# A nanobody against the sulfur carrier subunit of molybdopterin synthase

The nanobody covers a largely hydrophobic stretch of strands and loops on the sulfur carrier subunit of bacterial molybdopterin synthase. Around it lie a cluster of arginines, a polar loop leading into a helix, and the C-terminal tail. The structures and effects on binding described here come from a prediction model, so they are plausible estimates rather than measurements.

Target sequence: MKVTFRAFADLREIIGAREKDLSLPEGETVGGLLKGLCEAHSGLERKIFDAPGRIKPFIIVLKNGRSINSLQNLDTVIDEGDVIALFPPIAGG

Starting nanobody: EVQLVESGGGVVQPGGSLRLSCAASGFTIGDDIMYWYRQAAGIERELIAYILPDDTIQYVDSVKGRFTISRDNSENTMYLQMNSLRAEDTGLYYCARLSIALALYSDNEDDYVHWGQGTLVTVSS

This is the structural model for those sequences.
Amino acid sequence: MKVTFRAFADLREIIGAREKDLSLPEGETVGGLLKGLCEAHSGLERKIFDAPGRIKPFIIVLKNGRSINSLQNLDTVIDEGDVIALFPPIAGG
Amino acid sequence: EVQLVESGGGVVQPGGSLRLSCAASGFTIGDDIMYWYRQAAGIERELIAYILPDDTIQYVDSVKGRFTISRDNSENTMYLQMNSLRAEDTGLYYCARLSIALALYSDNEDDYVHWGQGTLVTVSS
């Protein structure tokens, strides 16, 4: 299935693009997508996770503009044509 | 155009309370990511809380249980209720907006992130 992943702010440098078109297995989850991206991009895991399977509190993950916190978090199933967006905190300190 | 105006700052004793307001214009506050940040003298700005369009809320640990973020969509205003204030809470408090729609369109952060001018909170005896 085809999925669009979008990165914002300093995550764009880590990923090397503002968006990527991904081909994912049917039934893939947001957690699986992020795990695959972390395996492909050095430094990404440190930016978005504070422990295995735990996203940092101020990293925002949207599925089609909707927070995964209002869905099934990392177990949220991704569908054909979905857009997954990842926002770090704005205004670095 | 887009504006954010903070108010409600002032001088308060330790243990006191303040309620900050962030009045928004030029956009619908319930459609976007809204943040509260603070900045003490000599320190970088610190994110302290956010609220999402779906009412997801997060706080940093240092304010959790003492501060409450809320939003009134009919008044296009976000609030920060600050209780049990401490000297360490002294600083300039900013609200900020991230437009989800514009962020998907623009590479320029200045197009989709907007800041208020800040309201000063001083906690001192």

Numbering is sequential along each chain. At the start, the binder's I33, Y50 and L52 gather around target I60, while its Y35, Y37, L98 and V113 meet target I90 in the tail. CDR3 reaches across target F87 and F8 to R12 and R18. Each step makes substitutions in the parent sequence, meaning the best design so far.

## The tail and the exposed strands

The first step pairs Y35→R with D107→L and is predicted to leave binding about the same. R35 trades the tyrosine's packing on target I90 for a hydrogen bond to the backbone of target P88. L107 gives up the salt bridges to target R12 and R18, making a backbone hydrogen bond to R18 instead. Binder E109 picks up R12, which may compensate. Neither substitution is kept.

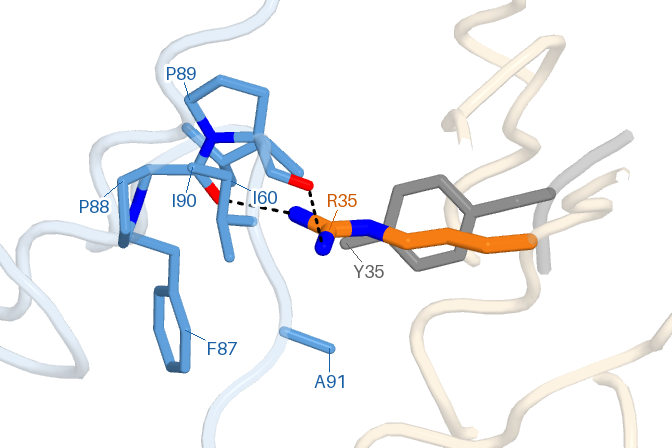
Y35→R beside target P88 and I90, with the old side chain gray, the new one orange and target residues blue. In every panel, a dashed line is a polar contact in that particular model; some don't hold up in repeat predictions, and the text doesn't count them.

I100→V is predicted to be harmless, though no help. Valine rests against target L62 as isoleucine does, so the extra carbon seems dispensable here. The parent sequence stays as it is.

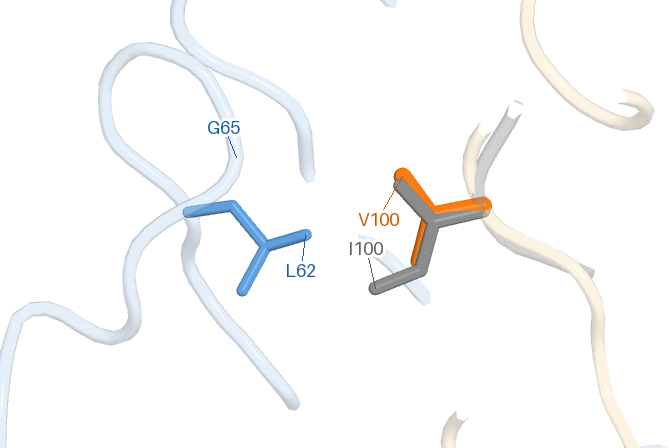
I100→V with target L62 and G65.

## CDR2 and the polar edge

Y50→L with D107→E comes out ahead in the prediction. Leucine keeps contact with target F58 and I60 but loses the tyrosine's hydrogen bond to the P57 backbone, while binder Q58 gains one to the backbone of target F58. E107 still lies against target R18, with a backbone hydrogen bond to R12 replacing the salt bridges. A smaller residue at 50 may let CDR2 settle better, although the two effects cannot be separated. Both substitutions carry forward.

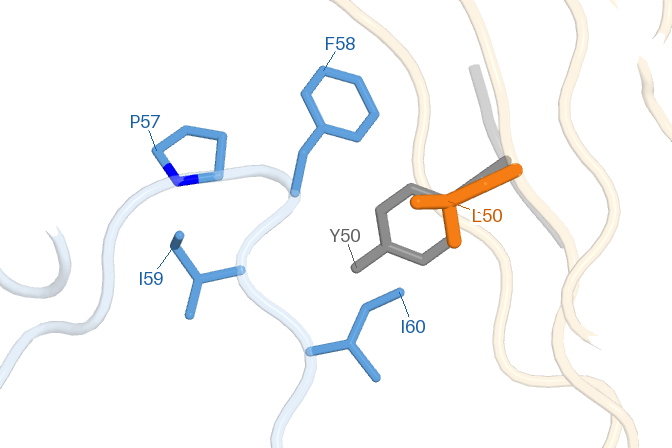
Y50→L against target P57, F58 and I60.

The next step combines L50→H, D54→E, T56→I and E107→D, and is predicted to strengthen binding. H50 covers target F58 and I60 as leucine does. E54 keeps a hydrogen bond to the backbone of target S67 and now packs against S70 instead of hydrogen bonding to it. I56 reaches target S70 as well as N69, and D107 restores a salt bridge to target R18. The larger side chains at 54 and 56 plausibly cover the helix more fully, but the credit belongs to the set. All four join the parent sequence.

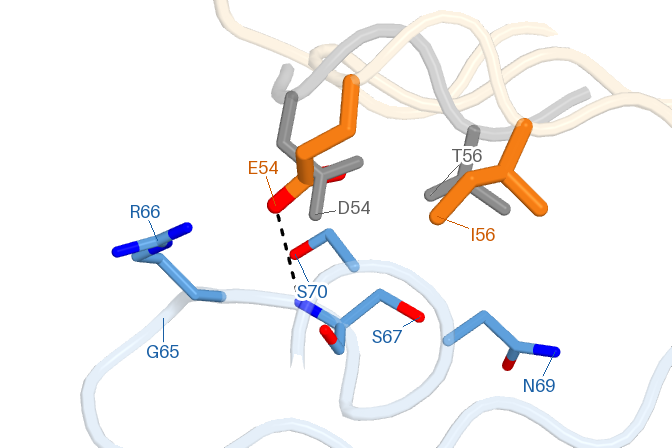
D54→E and T56→I near target S67, N69 and S70.

With H50→Y, E54→D, I56→T and Q58→R, the design is expected to be a much weaker binder. The first three restore starting residues: D54 regains its hydrogen bond to target S70, while T56 loses touch with that serine. R58 retains target P57 but gives up both packing and hydrogen bonding at F58. CDR3 also loses contacts with target L62 and F87, suggesting a disturbance beyond CDR2. The set is dropped.

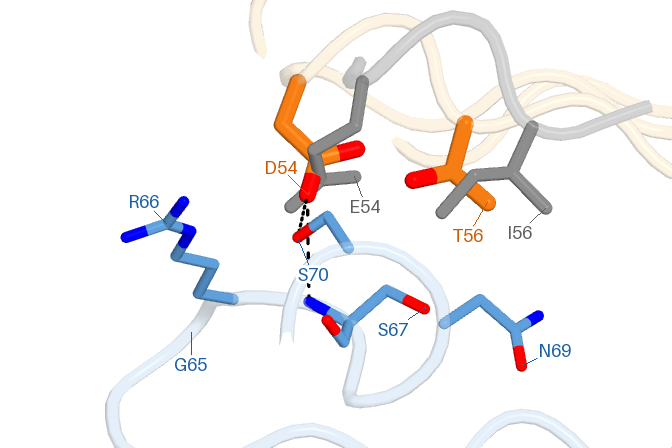
E54→D and I56→T beside target S67, N69 and S70.

H50→M with L52→F also falls far behind in the prediction. Both residues keep their target partners, and F52 adds S67 to I60. Elsewhere, binder Q58 leaves target P57, and binder R45 and W115 lose contacts with the tail's glycines. The bulkier ring at 52 might shift the whole binder, but methionine could share the blame. Neither is retained.

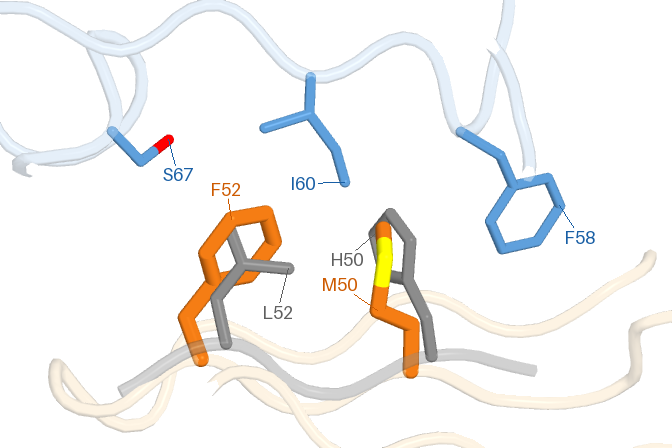
H50→M and L52→F with target F58, I60 and S67.

Combining H50→Y with L52→M is predicted to weaken binding. Y50 recovers its hydrogen bond to the backbone of target P57, and M52 touches target S67 as well as I60. However, binder Q58 loses its bond to the target F58 backbone, and binder R45 comes off the tail. The new contacts apparently do not repay those losses, and the parent sequence stands.

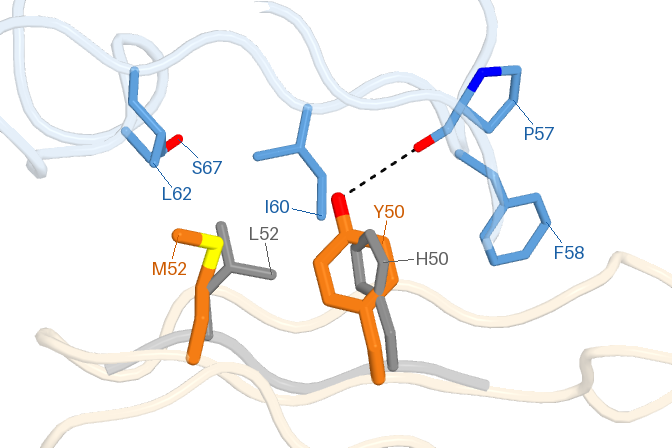
H50→Y and L52→M near target P57, F58, I60 and S67.

H50→I with S106→R comes out about level in the prediction and is not adopted. Isoleucine covers target F58 and I60 just as histidine does, suggesting that this site needs no ring. S106 only grazes target R6, and R106 finds no lasting partner, unsurprisingly for a positive charge near the target's arginines.

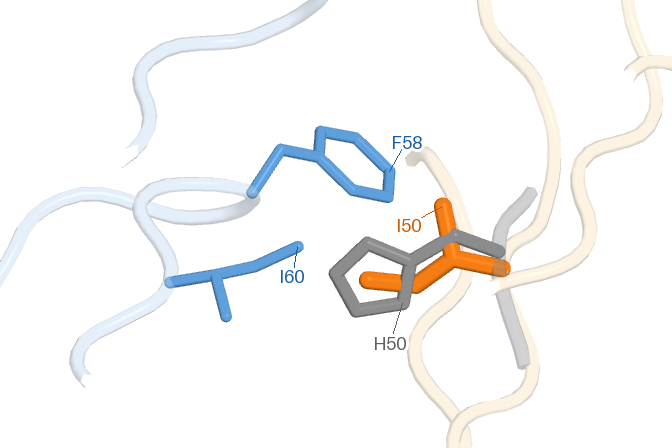
H50→I against target F58 and I60.

## CDR3, the strands and the arginine cluster

L98→W alone is predicted to be harmful. Tryptophan keeps target F87 and adds I90, while binder V60 loses contact with target F58 in another part of the interface. The large indole may fit only by displacing the binder a little. Leucine stays.

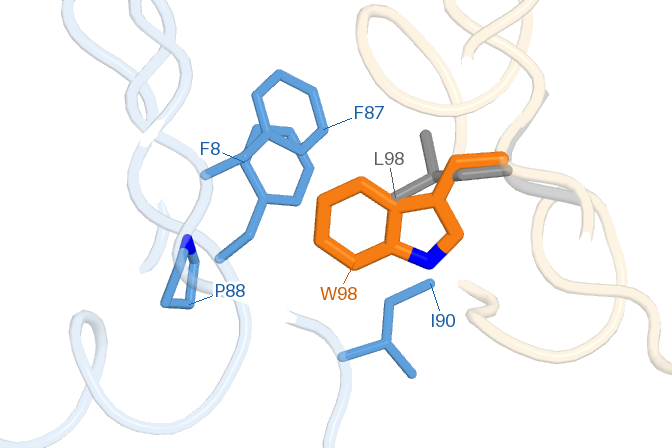
L98→W among target F8, F87, P88 and I90.

A design carrying I56→Y, A96→Y, L104→D and V113→L is less likely to bind, by the model. D104 forms a salt bridge with target R6, and Y96 packs against target I90, which alanine hardly reaches. Yet binder L113 and Y35 come away from I90, Y56 misses target S70, and L52 leaves target I60. Lost packing may outweigh the new charge pair, though no single substitution can be blamed. All four are discarded.

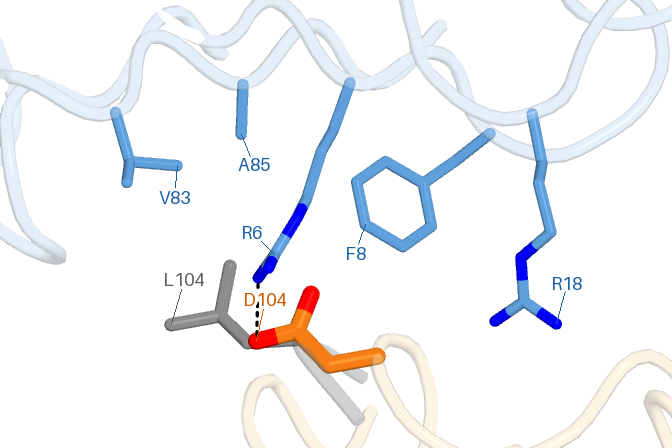
L104→D with target R6, F8, R18, V83 and A85.

N108→D makes no appreciable difference to predicted binding. Neither asparagine nor aspartate holds a steady contact with the target, so the added charge seems to go unused. The parent sequence keeps N108.

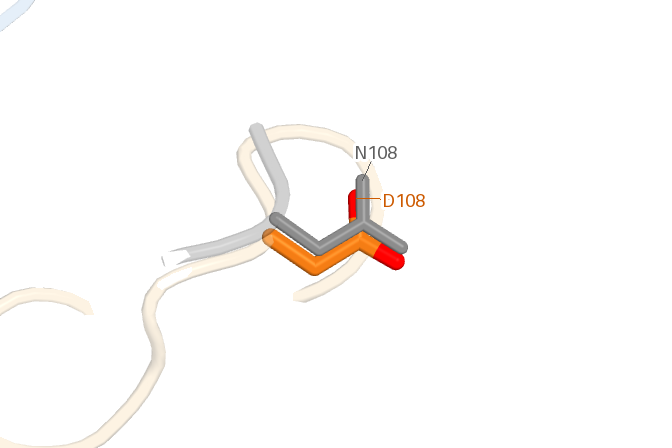
N108→D, with no target residue close enough to be drawn.

Together, I33→E, E54→S, A103→M and L104→Q are predicted to weaken binding greatly. The model cannot place this binder reliably, so there are no new contacts to interpret. In the parent sequence, I33 lies on target I60, E54 bonds to the target S67 backbone, and A103 sits against target F8 and F87. Both A103 and L104 make backbone hydrogen bonds with target R6. Charge at 33 or bulk at 103 could spoil a hydrophobic fit, but that is conjecture. None carries forward.

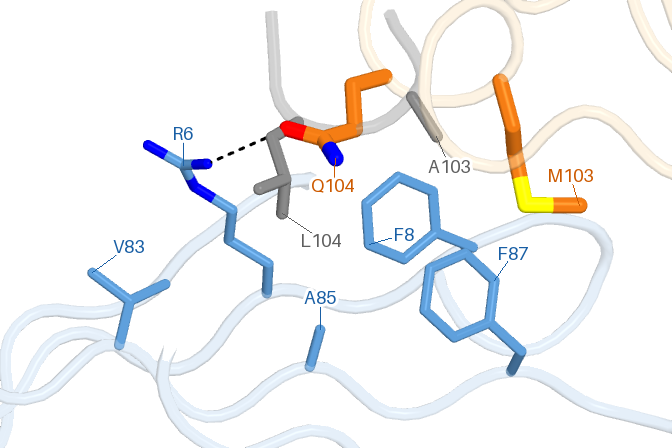
A103→M and L104→Q near target R6, F8, V83 and F87.

S106→G with N108→D is expected to give a stronger binder. G106 makes a backbone hydrogen bond to target R18, and D108 now forms salt bridges with target R12 and R18, while binder D107 gives up its own to R18. Since N108→D alone changes little, the gain appears to need the glycine, whose flexible backbone may bring the aspartate within reach of the arginines. Both enter the parent sequence.

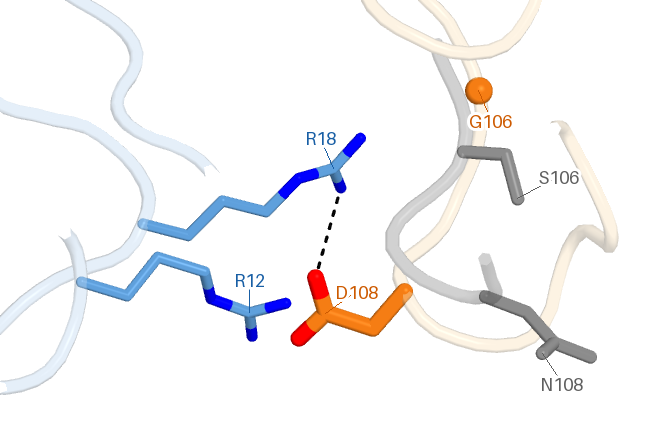
S106→G and N108→D beside target R12 and R18, with the old binder laid onto the new pose.

## CDR2 and CDR3 on the flanks of the site

Restoring two starting residues through H50→Y and I56→T comes out behind in the prediction. Y50 again bonds to the backbone of target P57, and binder Q58 again loses its bond to target F58, hinting that the two interactions compete. T56 keeps target N69 but loses S70. Either change could be costly, and both are dropped.

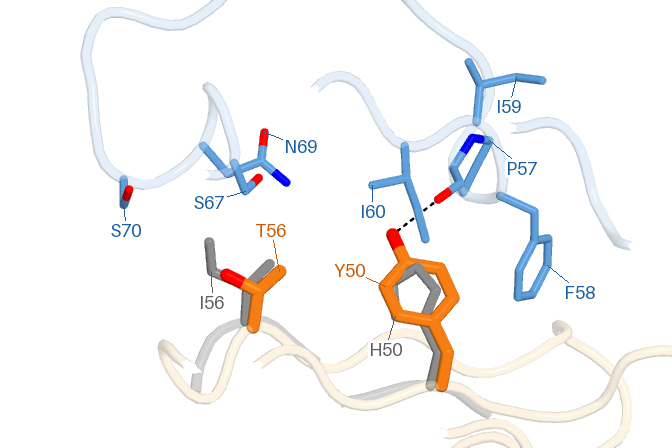
H50→Y and I56→T with target P57, F58, I60, N69 and S70.

Q58→W is predicted to be helpful. Glutamine's hydrogen bond to the target F58 backbone disappears, and the indole lies against both P57 and F58. Proline and phenylalanine rings are good partners for a broad aromatic face, which probably explains the gain. Binder L47 leaves target F58, while binder W115 gains target I90. This substitution earns the credit alone and joins the parent sequence.

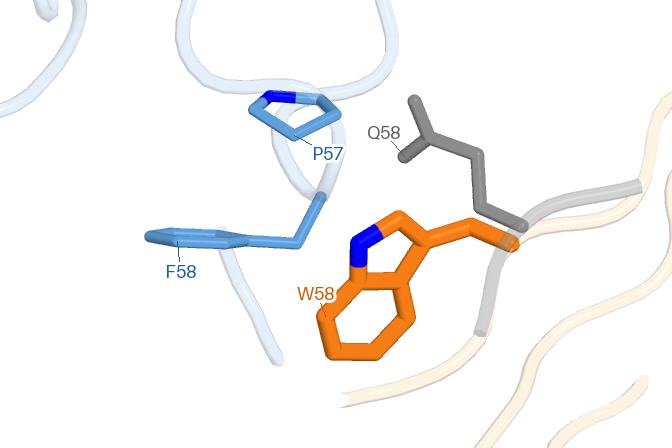
Binder Q58→W against target P57 and F58.

I56→T with G106→S makes the design far less likely to bind, by the model. Position 56 touches target N69 either way, so the clearer change is in CDR3. Serine loses glycine's backbone hydrogen bonds to target R6 and R18, and binder L104 lifts off target N64 and V83, although binder D107 gains a salt bridge to R6. This fits a loop shape that favors glycine, without clearing the threonine. The parent sequence is unchanged.

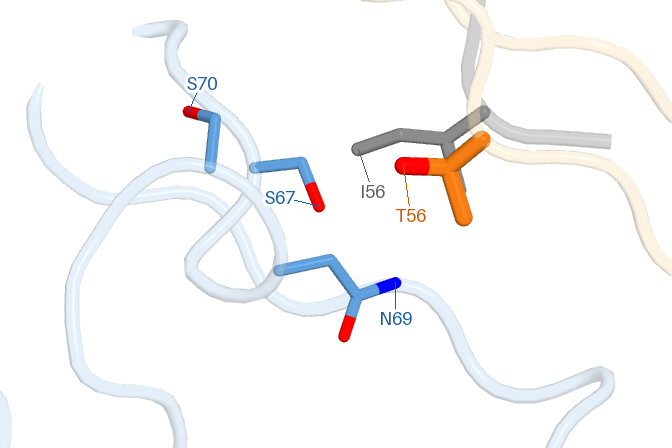
I56→T beside target S67, N69 and S70.

Pairing I56→T with Y105→D is predicted to be very harmful. T56 still meets target N69, but D105 loses the tyrosine's packing on target V83 and only brushes R6. Binder L104 again leaves target N64 and V83. This part of CDR3 seems to need hydrophobic contact more than another negative charge. Neither substitution is kept.

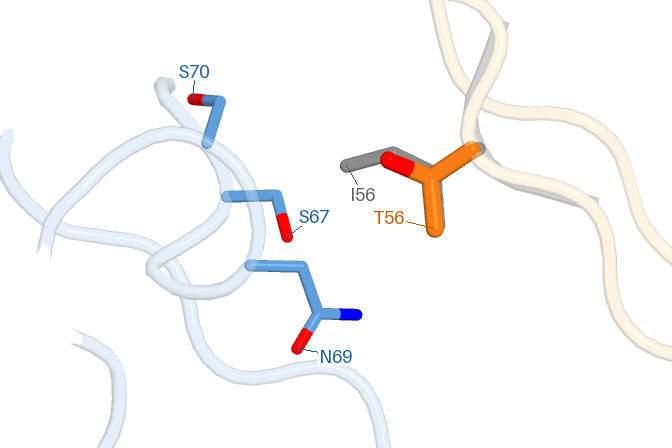
I56→T with target S67, N69 and S70.

I56→T with Y112→T is expected to yield a weaker binder. Contact with target N69 persists at 56, while the short T112 no longer reaches target F8. Losing that aromatic pairing is a plausible cause, though T56 may contribute here too. The pair is set aside.

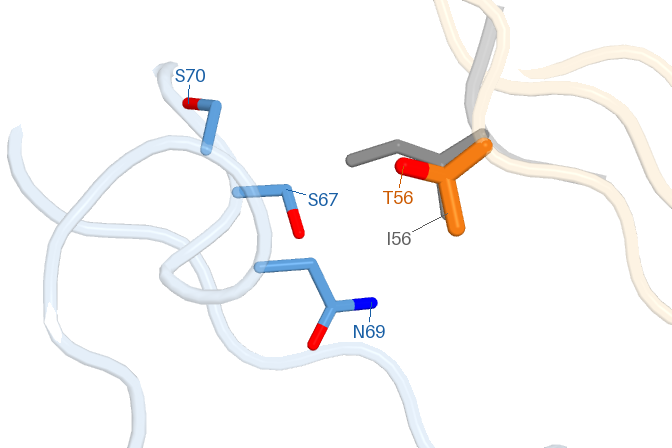
I56→T near target S67, N69 and S70.

## The interface as a whole

The best design carries Y50→H, D54→E, T56→I, Q58→W, S106→G and N108→D. It comes out far ahead of the start in the prediction, with a confidently modelled interface.

Final nanobody: EVQLVESGGGVVQPGGSLRLSCAASGFTIGDDIMYWYRQAAGIERELIAHILPEDIIWYVDSVKGRFTISRDNSENTMYLQMNSLRAEDTGLYYCARLSIALALYGDDEDDYVHWGQGTLVTVSS

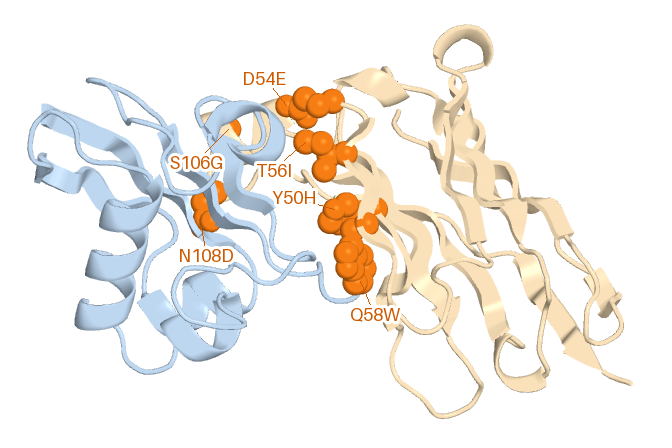
The whole final complex, with the target pale blue, the binder pale orange and side chains that differ from the start as orange spheres.

The predictions favor hydrophobic coverage without excess bulk in the middle of the site: binder I33 and L52 on target I60, isoleucine or valine at 100 on target L62, and L98 and A103 on target F87. Binder Y35, Y37, V113 and W115 hold the tail at target I90.

In CDR2, they favor tryptophan at 58 against target P57 and F58, the only gain traced to a lone substitution. Histidine or a branched aliphatic residue suits 50, with glutamate at 54 and isoleucine at 56 along the polar edge, though these preferences rest on combined changes. In CDR3, they favor L104 and Y105 over target V83, an aromatic at 112 beside target F8, and glycine at 106 with aspartate at 108 to engage the arginines.

By the model, tryptophan at 98 is best avoided. Less certainly, so are tyrosine at 50, phenylalanine or methionine at 52, threonine at 56, arginine at 58 and acidic residues at 33, 104 or 105. On this surface, an extra hydrogen bond or salt bridge is not expected to pay if it costs the packing around it.